The target is a bacterial type II toxin-antitoxin system toxin of the RelE/ParE family.

Target sequence: MAEFFLTKRAILDLLEIEKYSIEKWGEGQTDNYMSELYDAFGKIAQNPEIGILRKNRSFPFCMAPVGKHFAIYKTGENGIVIATILHGRRNIEAIINGLSHVLAREIDALDLNG

Starting binder: QRRRLRYAKGNPIYIALALYRGKEAGKSPEETKEEILEEAREEGYSPEEVEKVRRAAEKLIAQ

The two are predicted to dock like this:
Amino acid sequence: MAEFFLTKRAILDLLEIEKYSIEKWGEGQTDNYMSELYDAFGKIAQNPEIGILRKNRSFPFCMAPVGKHFAIYKTGENGIVIATILHGRRNIEAIINGLSHVLAREIDALDLNG
Amino acid sequence: QRRRLRYAKGNPIYIALALYRGKEAGKSPEETKEEILEEAREEGYSPEEVEKVRRAAEKLIAQ
Repeated sequence: MAEFFLTKRAILDLLEIEKYSIEKWGEGQTDNYMSELYDAFGKIAQNPEIGILRKNRSFPFCMAPVGKHFAIYKTGENGIVIATILHGRRNIEAIINGLSHVLAREIDALDLNG
Repeated sequence: QRRRLRYAKGNPIYIALALYRGKEAGKSPEETKEEILEEAREEGYSPEEVEKVRRAAEKLIAQ
């Protein structure tokens, strides 16, 4: 079964999302939203082609909408790696261009192609 | 408020966040795992559900 994995950056993004959501909507709505994200990551892992491939100077990556955010991910043999999760109102292209080397490094650190 | 945590103990996102918070508080991954499992039992998870949570936590700790 295809799975998803989270980089350290993605974990930090999720912590920020959780904190913001609790402060704004409370624990109940946050539980619902985090469940939505989990379900979406799982769906992407089972069919990674539903995302859009984006070329980048350092490495290609895929992106797909997840709730009010976008998952930035790469595919591997055993599933996908969620490299970062960005709010949909942000300038995603500019952010990814600035972070591509960091994201590539954190993905390589997970050694998911072995 | 209790049973609202459907994303809760079995969700890999929850587990990853709990592991991170535990590390920041000086806990080992194993200590955090046992806390997650005990919380699941307190919330009424069946033994089968607790075992699924254990496997998910162990997988995340190993990666």

All structures and binding effects described here are predicted by computation, and none has been measured in the laboratory.

## Step 1: R4N and L17K

Replacing two binder residues, R4N and L17K, is predicted to be strongly deleterious. In the starting design, loop residue R4 forms a salt bridge with target E27, and L17 in helix 1 rests against target L14, L15 and E18. The variant cannot be placed reliably on the target. Losing the salt bridge and putting a charge beside two leucines are both plausible causes.

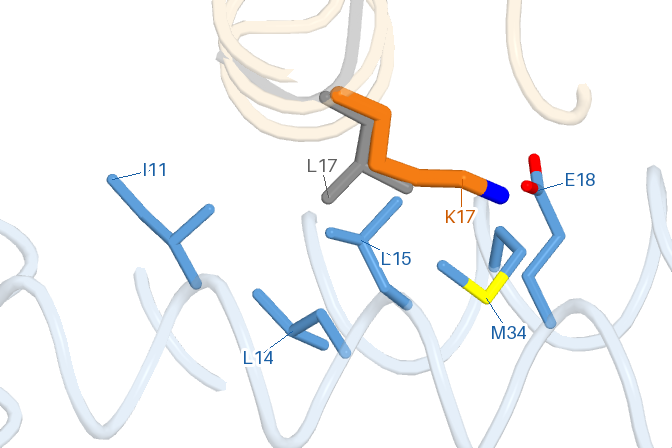
L17K laid onto the earlier pose near target L14, L15 and E18, with the old side chain gray, the new one orange and target residues blue. These views use one predicted model apiece and draw its polar contacts as dashes; some don't hold up in repeat predictions, and the text doesn't count them.

## Step 2: I13V and L17M

The pair I13V and L17M, both in helix 1, is predicted to be neutral. Binder I13 sits among target L14, L37, Y38 and F41, and the shorter valine no longer reaches L37. Methionine keeps the leucine's partners and adds target M34, while binder Y20 picks up target K8. This hydrophobic surface seems to tolerate modest reshaping, but the starting design remains the best so far.

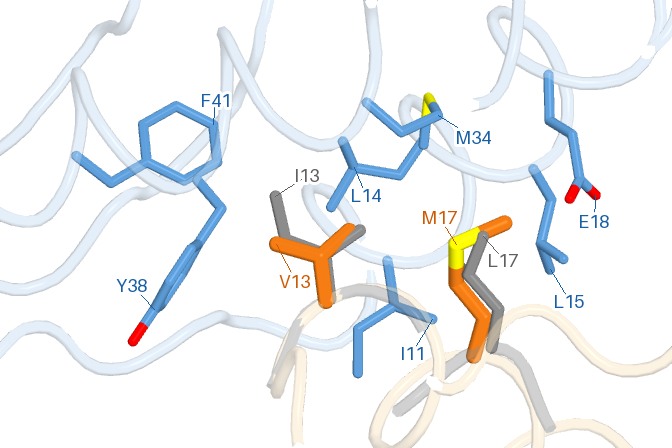
I13V and L17M with target L14, L15, M34, Y38 and F41.

## Step 3: P12Y and A16W

Together, P12Y and A16W are computed to be unfavorable. In the binder's first helix, P12 lies against target Y38 and A16 just grazes target L6. With aromatic rings at both positions, no dependable binding mode emerges, perhaps because this face of the helix has too little room for them.

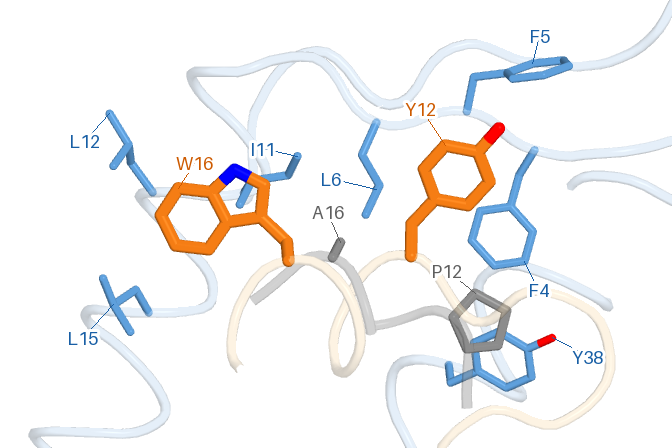
P12Y and A16W with target F4, L6, I11 and Y38.

## Step 4: Y14R and E38R

The replacements Y14R and E38R are predicted to be strongly beneficial. Binder Y14, in helix 1, had no lasting contact with the target. Arginine there forms salt bridges with target E18 and D31 and lies along M34, a good use of its charged tip and aliphatic stem. Binder I13 also gains target F4.

Binder position 38, in helix 2, stays off the interface. The contacts therefore point to R14, although E38R could help by making the binder more positive toward an acidic site. Both are carried forward in the best design so far.

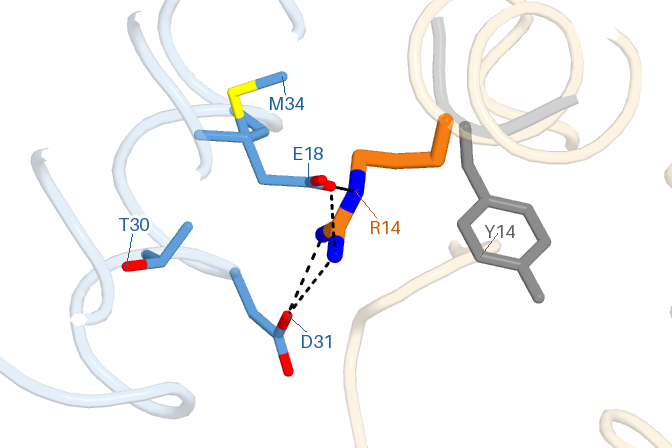
Y14R with target E18, T30, D31 and M34.

## Step 5: L5F and A18R

Combining L5F with A18R is predicted to be deleterious. Binder L5, in the N-terminal loop, only brushes target D31 and N32, whereas phenylalanine settles on target G28. Position 18 in helix 1 makes no persistent contact as either residue.

Binder N11 gains a hydrogen bond to target S35, and R14 a salt bridge to target E27. However, binder R4 loses its salt bridge to target D31, and binder N11 and P12 leave target Y38 and F4, respectively. The exchange appears to cost more than it returns.

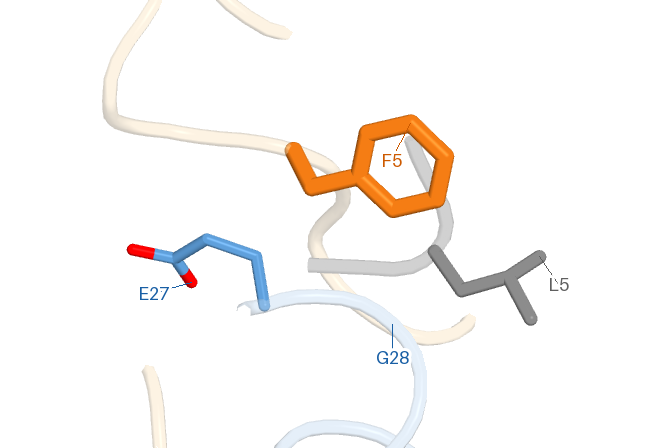
L5F near target E27 and G28, with the old binder laid onto the new pose.

## Step 6: L5K and K9Y

L5K with K9Y is computed to be unfavorable. In the binder's loop, K9 had a salt bridge with target D39 that tyrosine cannot replace, and the new K5 only skims target E27. Binder N11 gains target M34, but R4 lets go of target E27 and D31. Weaker charge pairing along the loop is a likely explanation.

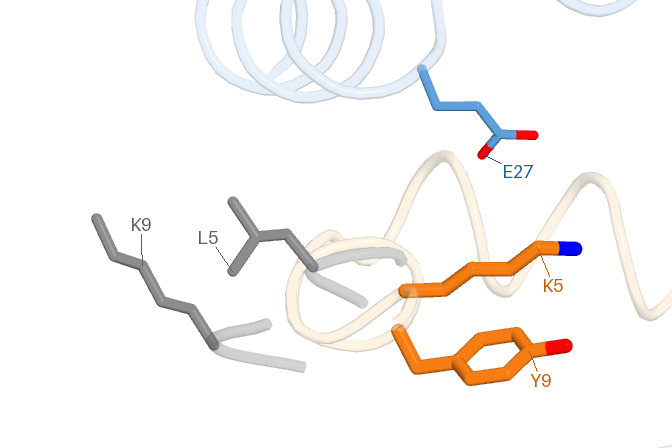
L5K and K9Y with target E27, the old binder laid onto the new pose.

## Step 7: L5F and A16M

The predicted effect of L5F with A16M is neutral. Binder F5 finds no stable partner, and methionine at position 16 touches target L6 where alanine touched I11. Binder R4 loses its salt bridges, while N11 gains target M34 and a hydrogen bond to the D31 backbone, and R14 packs against target E18. These gains may offset the loss, but the variant is not kept.

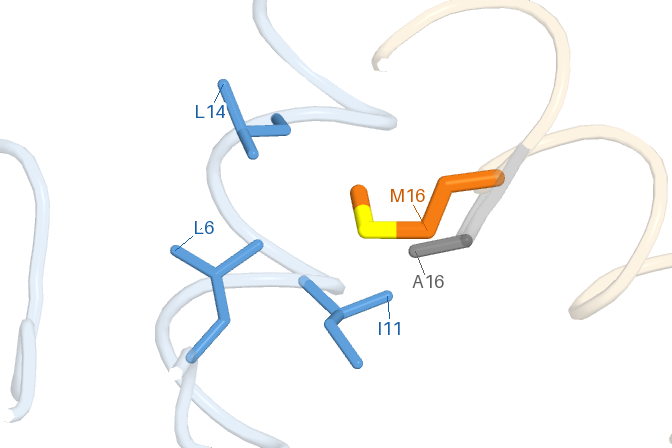
A16M with target L6, I11 and L14.

## Step 8: I15V and L60I

The replacements I15V and L60I are computed to be strongly unfavorable. Neither binder position, in helices 1 and 3, touches the target consistently before or after. Yet binder R4, P12 and K59 lose their contacts with target D31, F4 and E3, respectively. Altered packing within the binder could be responsible, though the contacts do not establish a cause.

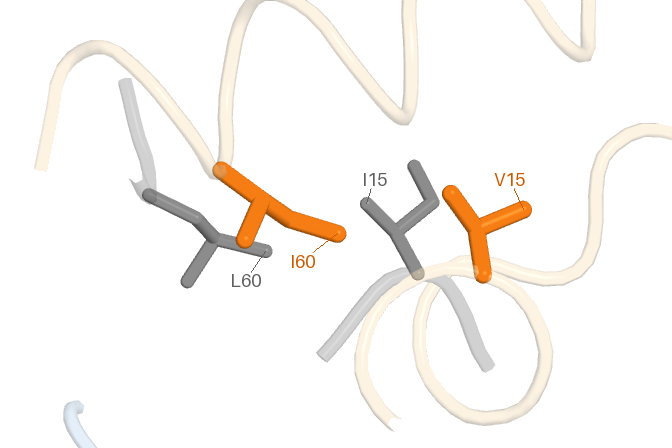
I15V and L60I, with no target residue close enough to be drawn.

## Step 9: L5S and R6D

Introducing L5S and R6D is predicted to be strongly deleterious. Both original loop residues lightly touch target D31. Serine still does, but aspartate has no steady contact, and binder R4 loses its salt bridges with target E27 and D31. Reversing a charge so near these carboxylates may repel the loop.

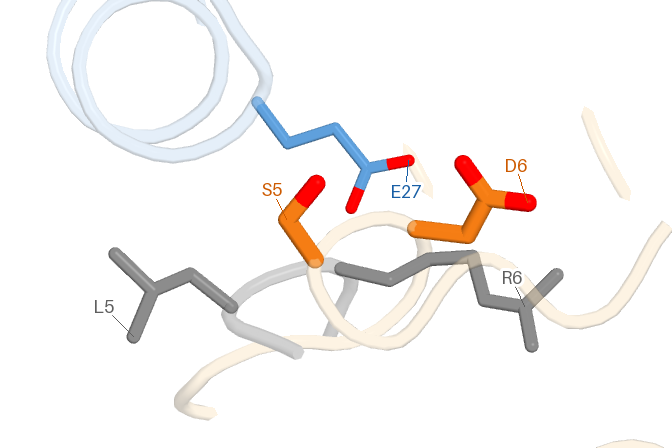
L5S and R6D with target E27, the old binder laid onto the new pose.

## Step 10: I15V and Q63R

I15V combined with Q63R is predicted to be deleterious. The binder's terminal Q63 grazes target F5 and L110, while arginine makes a hydrogen bond to the backbone of target F4. V15 stays off the interface. Binder N11 gains target M34 and S35 and R14 gains target E27, but R4 loses its salt bridges. Since I15V also appears in step 8, it may be a liability, although it is never tested alone.

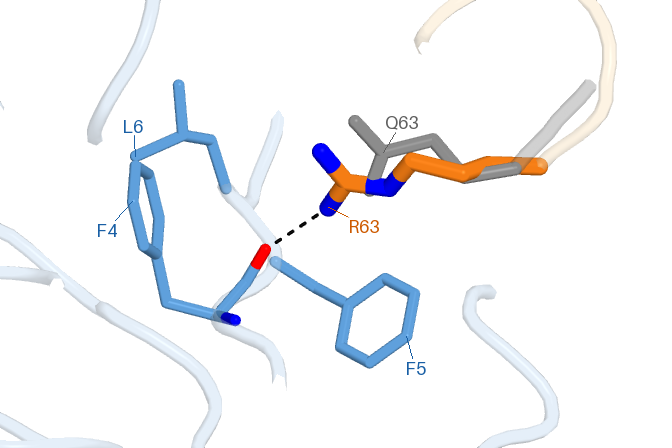
Q63R near target F4, F5 and L6, with the old binder laid onto the new pose.

## Step 11: R2E and I13F

The pair R2E and I13F is computed to be strongly unfavorable. Binder R2 had no regular partner, whereas I13 nestles among target F4, L14, L37, Y38 and F41. The variant's placement is uncertain. A rigid ring may be too large for a pocket that accepts isoleucine or valine, and the extra negative charge may also count against it.

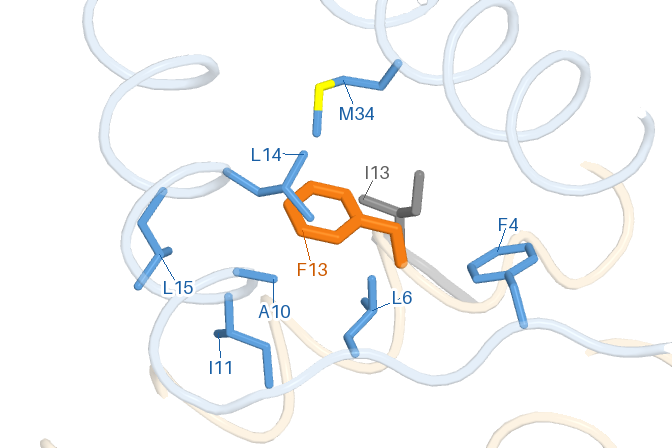
I13F laid onto the earlier pose near target F4, L6, L14 and M34.

## Step 12: K9R and I13E

Making K9R and I13E together is predicted to be strongly deleterious, and no convincing pose results. Arginine retains the charge that binder K9 offered to target D39. Glutamate at binder position 13 is the likelier problem, since it would bury a carboxylate in a hydrophobic pocket.

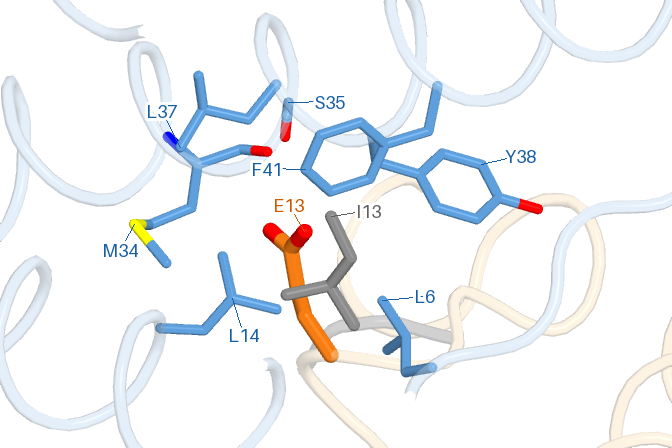
I13E with target L14, L37, Y38 and F41.

## Step 13: R14Y and L17I

R14Y with L17I is computed to be strongly unfavorable. Restoring tyrosine removes the binder's salt bridges from position 14 to target E18 and D31. Isoleucine, branched close to the backbone, may also fit less well than leucine against target I11, L14 and L15. The complex is too uncertain to reveal new contacts, but the result agrees with a useful role for R14.

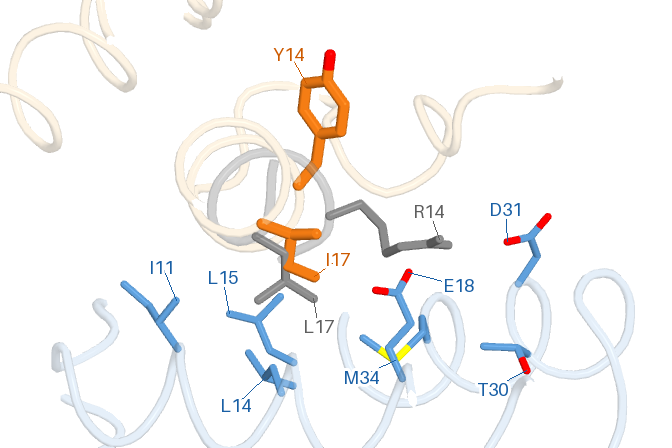
R14Y and L17I with target I11, L14, L15, E18, D31 and M34.

## Step 14: L5F and Q63N

For L5F with Q63N, the predicted effect is strongly deleterious. Binder F5 has no lasting contact, and N63 retains only a faint touch on target F5. Binder R4 loses its salt bridges and P12 leaves target F4. L5F was tolerated alongside A16M, so its partner replacement evidently matters, but these contacts do not explain the size of the drop.

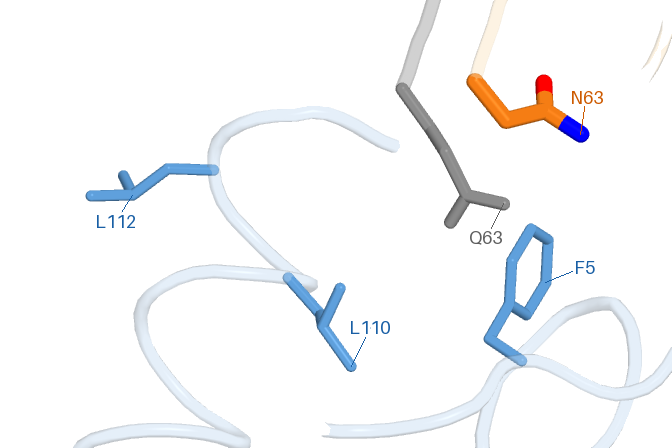
Q63N with target F5, L110 and L112.

## Step 15: R6K and K9R

The loop replacements R6K and K9R are predicted to be strongly beneficial. Binder position 6 just brushes target D31 either way. At position 9, arginine keeps the salt bridge with target D39, adds a hydrogen bond to S35 and lies against Y38. Its broad, flat guanidinium group can serve several neighbors at once, so it probably supplies much of the gain, which also supports suspecting I13E in step 12. Both replacements enter the best design so far.

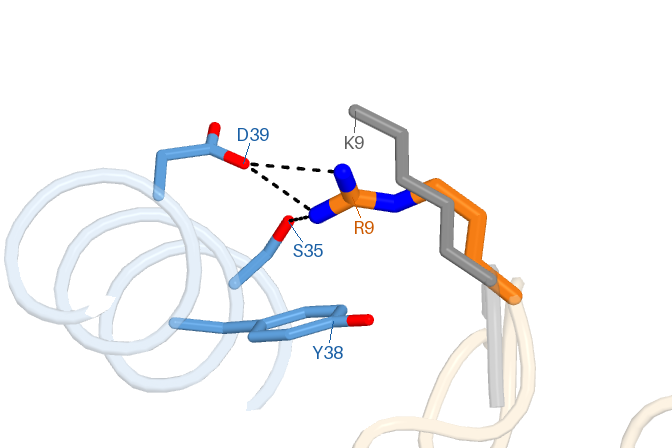
K9R with target S35, Y38 and D39.

## Step 16: R4Y and L5V

Together, R4Y and L5V are computed to be strongly unfavorable. Tyrosine still rests on target E27 but cannot form the arginine's salt bridges with E27 and D31. The backbone hydrogen bond from binder position 5 to target D31 disappears, and binder R9 loses target S35, Y38 and D39. The loop's contacts seem to depend on one another.

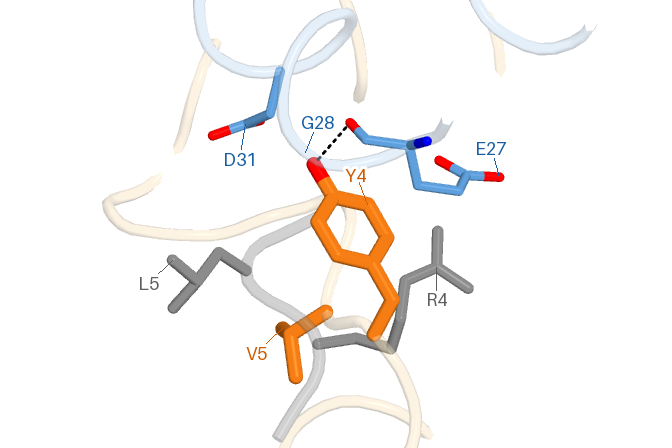
R4Y and L5V near target E27, G28 and D31, with the old binder laid onto the new pose.

## Step 17: R9K and N11T

Pairing R9K with N11T is predicted to be strongly deleterious. Lysine touches target D31 instead of S35, Y38 and D39. Binder N11 had lain against target Y38 and hydrogen bonded to the M34 backbone, while threonine merely packs against M34. Binder R14 gains contacts with target E18 and E27, but R4 loses its salt bridges and L5 its hydrogen bond. Keeping charge and polarity is apparently not enough to hold the loop in place.

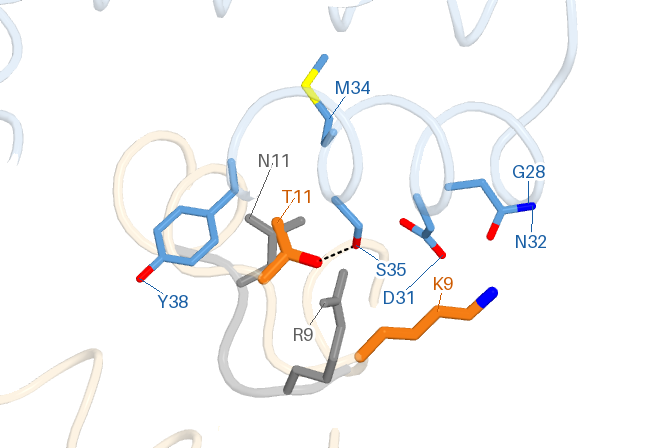
R9K and N11T near target D31, M34, S35 and Y38, with the old binder laid onto the new pose.

## Step 18: R4N and P12F

R4N with P12F is computed to be strongly unfavorable. Asparagine, short and uncharged, hardly reaches target E27 and D31. Phenylalanine keeps the proline's contact with target Y38 but loses F4, and binder R9 slips off target Y38. Each position has now fared poorly with other partners too, suggesting that both the arginine's charge and the proline's compact shape are useful.

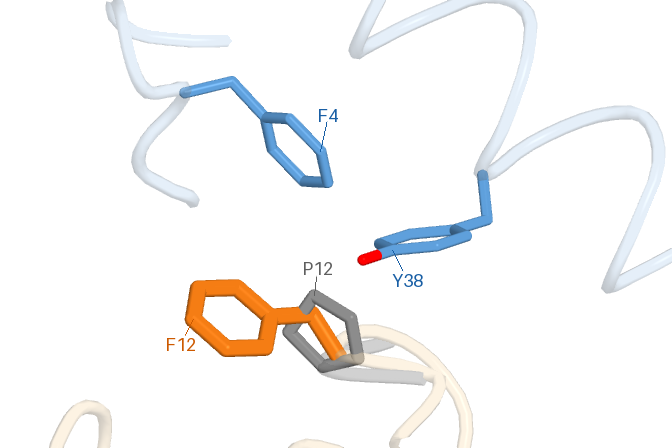
P12F with target F4 and Y38.

## Step 19: R9Y and Y20K

The replacements R9Y and Y20K are predicted to be strongly deleterious. Tyrosine at binder position 9 only grazes target Y38, giving up S35 and D39. In helix 1, Y20 covered target I11, L12 and L15, whereas lysine reaches only I11. Binder R4 adds packing against target D31, but N11 loses its hydrogen bond to target M34. Each new side chain seems poorly matched to its surroundings.

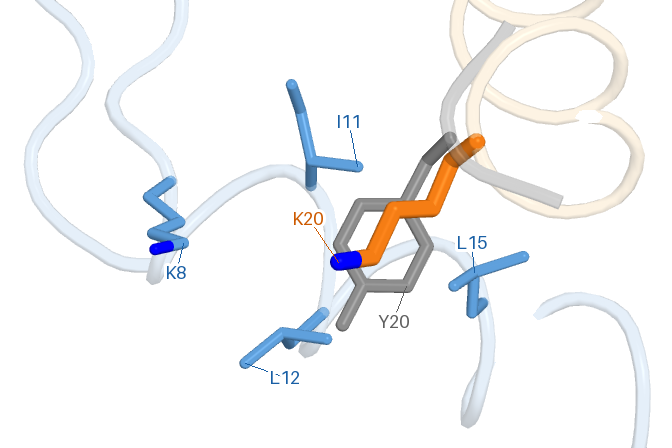
Y20K with target K8, I11, L12 and L15.

## What the target wants from a binder

The best design overall comes from step 15 and carries R6K, K9R, Y14R and E38R. It is predicted to bind far better than the starting design, with a confidently modelled interface.

Final binder: QRRRLKYARGNPIRIALALYRGKEAGKSPEETKEEILREAREEGYSPEEVEKVRRAAEKLIAQ

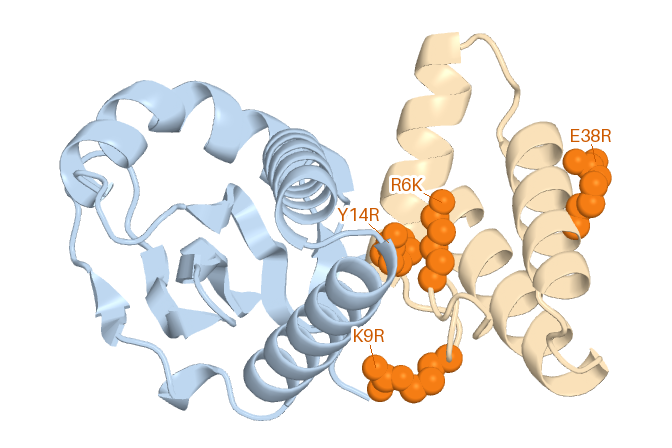
The whole final complex, with the target pale blue, the binder pale orange and side chains that differ from the start as orange spheres.

The predictions favor a hydrophobic face on helix 1. Binder I13 fills the pocket formed by target F4, L14, L37, Y38 and F41, with P12 beside it on target F4 and Y38. Binder L17 and Y20 cover the patch around target I11, L12, L14 and L15. Medium-sized nonpolar side chains suit positions 13 and 17, and a broad ring appears to suit position 20.

Around this face, the predictions favor positive charges that reach the target's carboxylates: binder R4 to E27 and D31, R9 to D39, R14 to E18 and D31, R21 to E18, and K59 to E3. Both computed improvements include an arginine that combines a salt bridge with packing. Backbone hydrogen bonds involving binder L5 and N11 help secure the loop, and binder Q63 rests on target F5.

The predictions disfavor charges on the hydrophobic face, aromatic rings at binder positions 12 and 13, acidic residues in the N-terminal loop, and removal of the arginines at 4, 9 and 14. Even conservative changes away from the interface, such as I15V with L60I, can be costly. Because every step changes two residues, these preferences for individual positions remain inferences.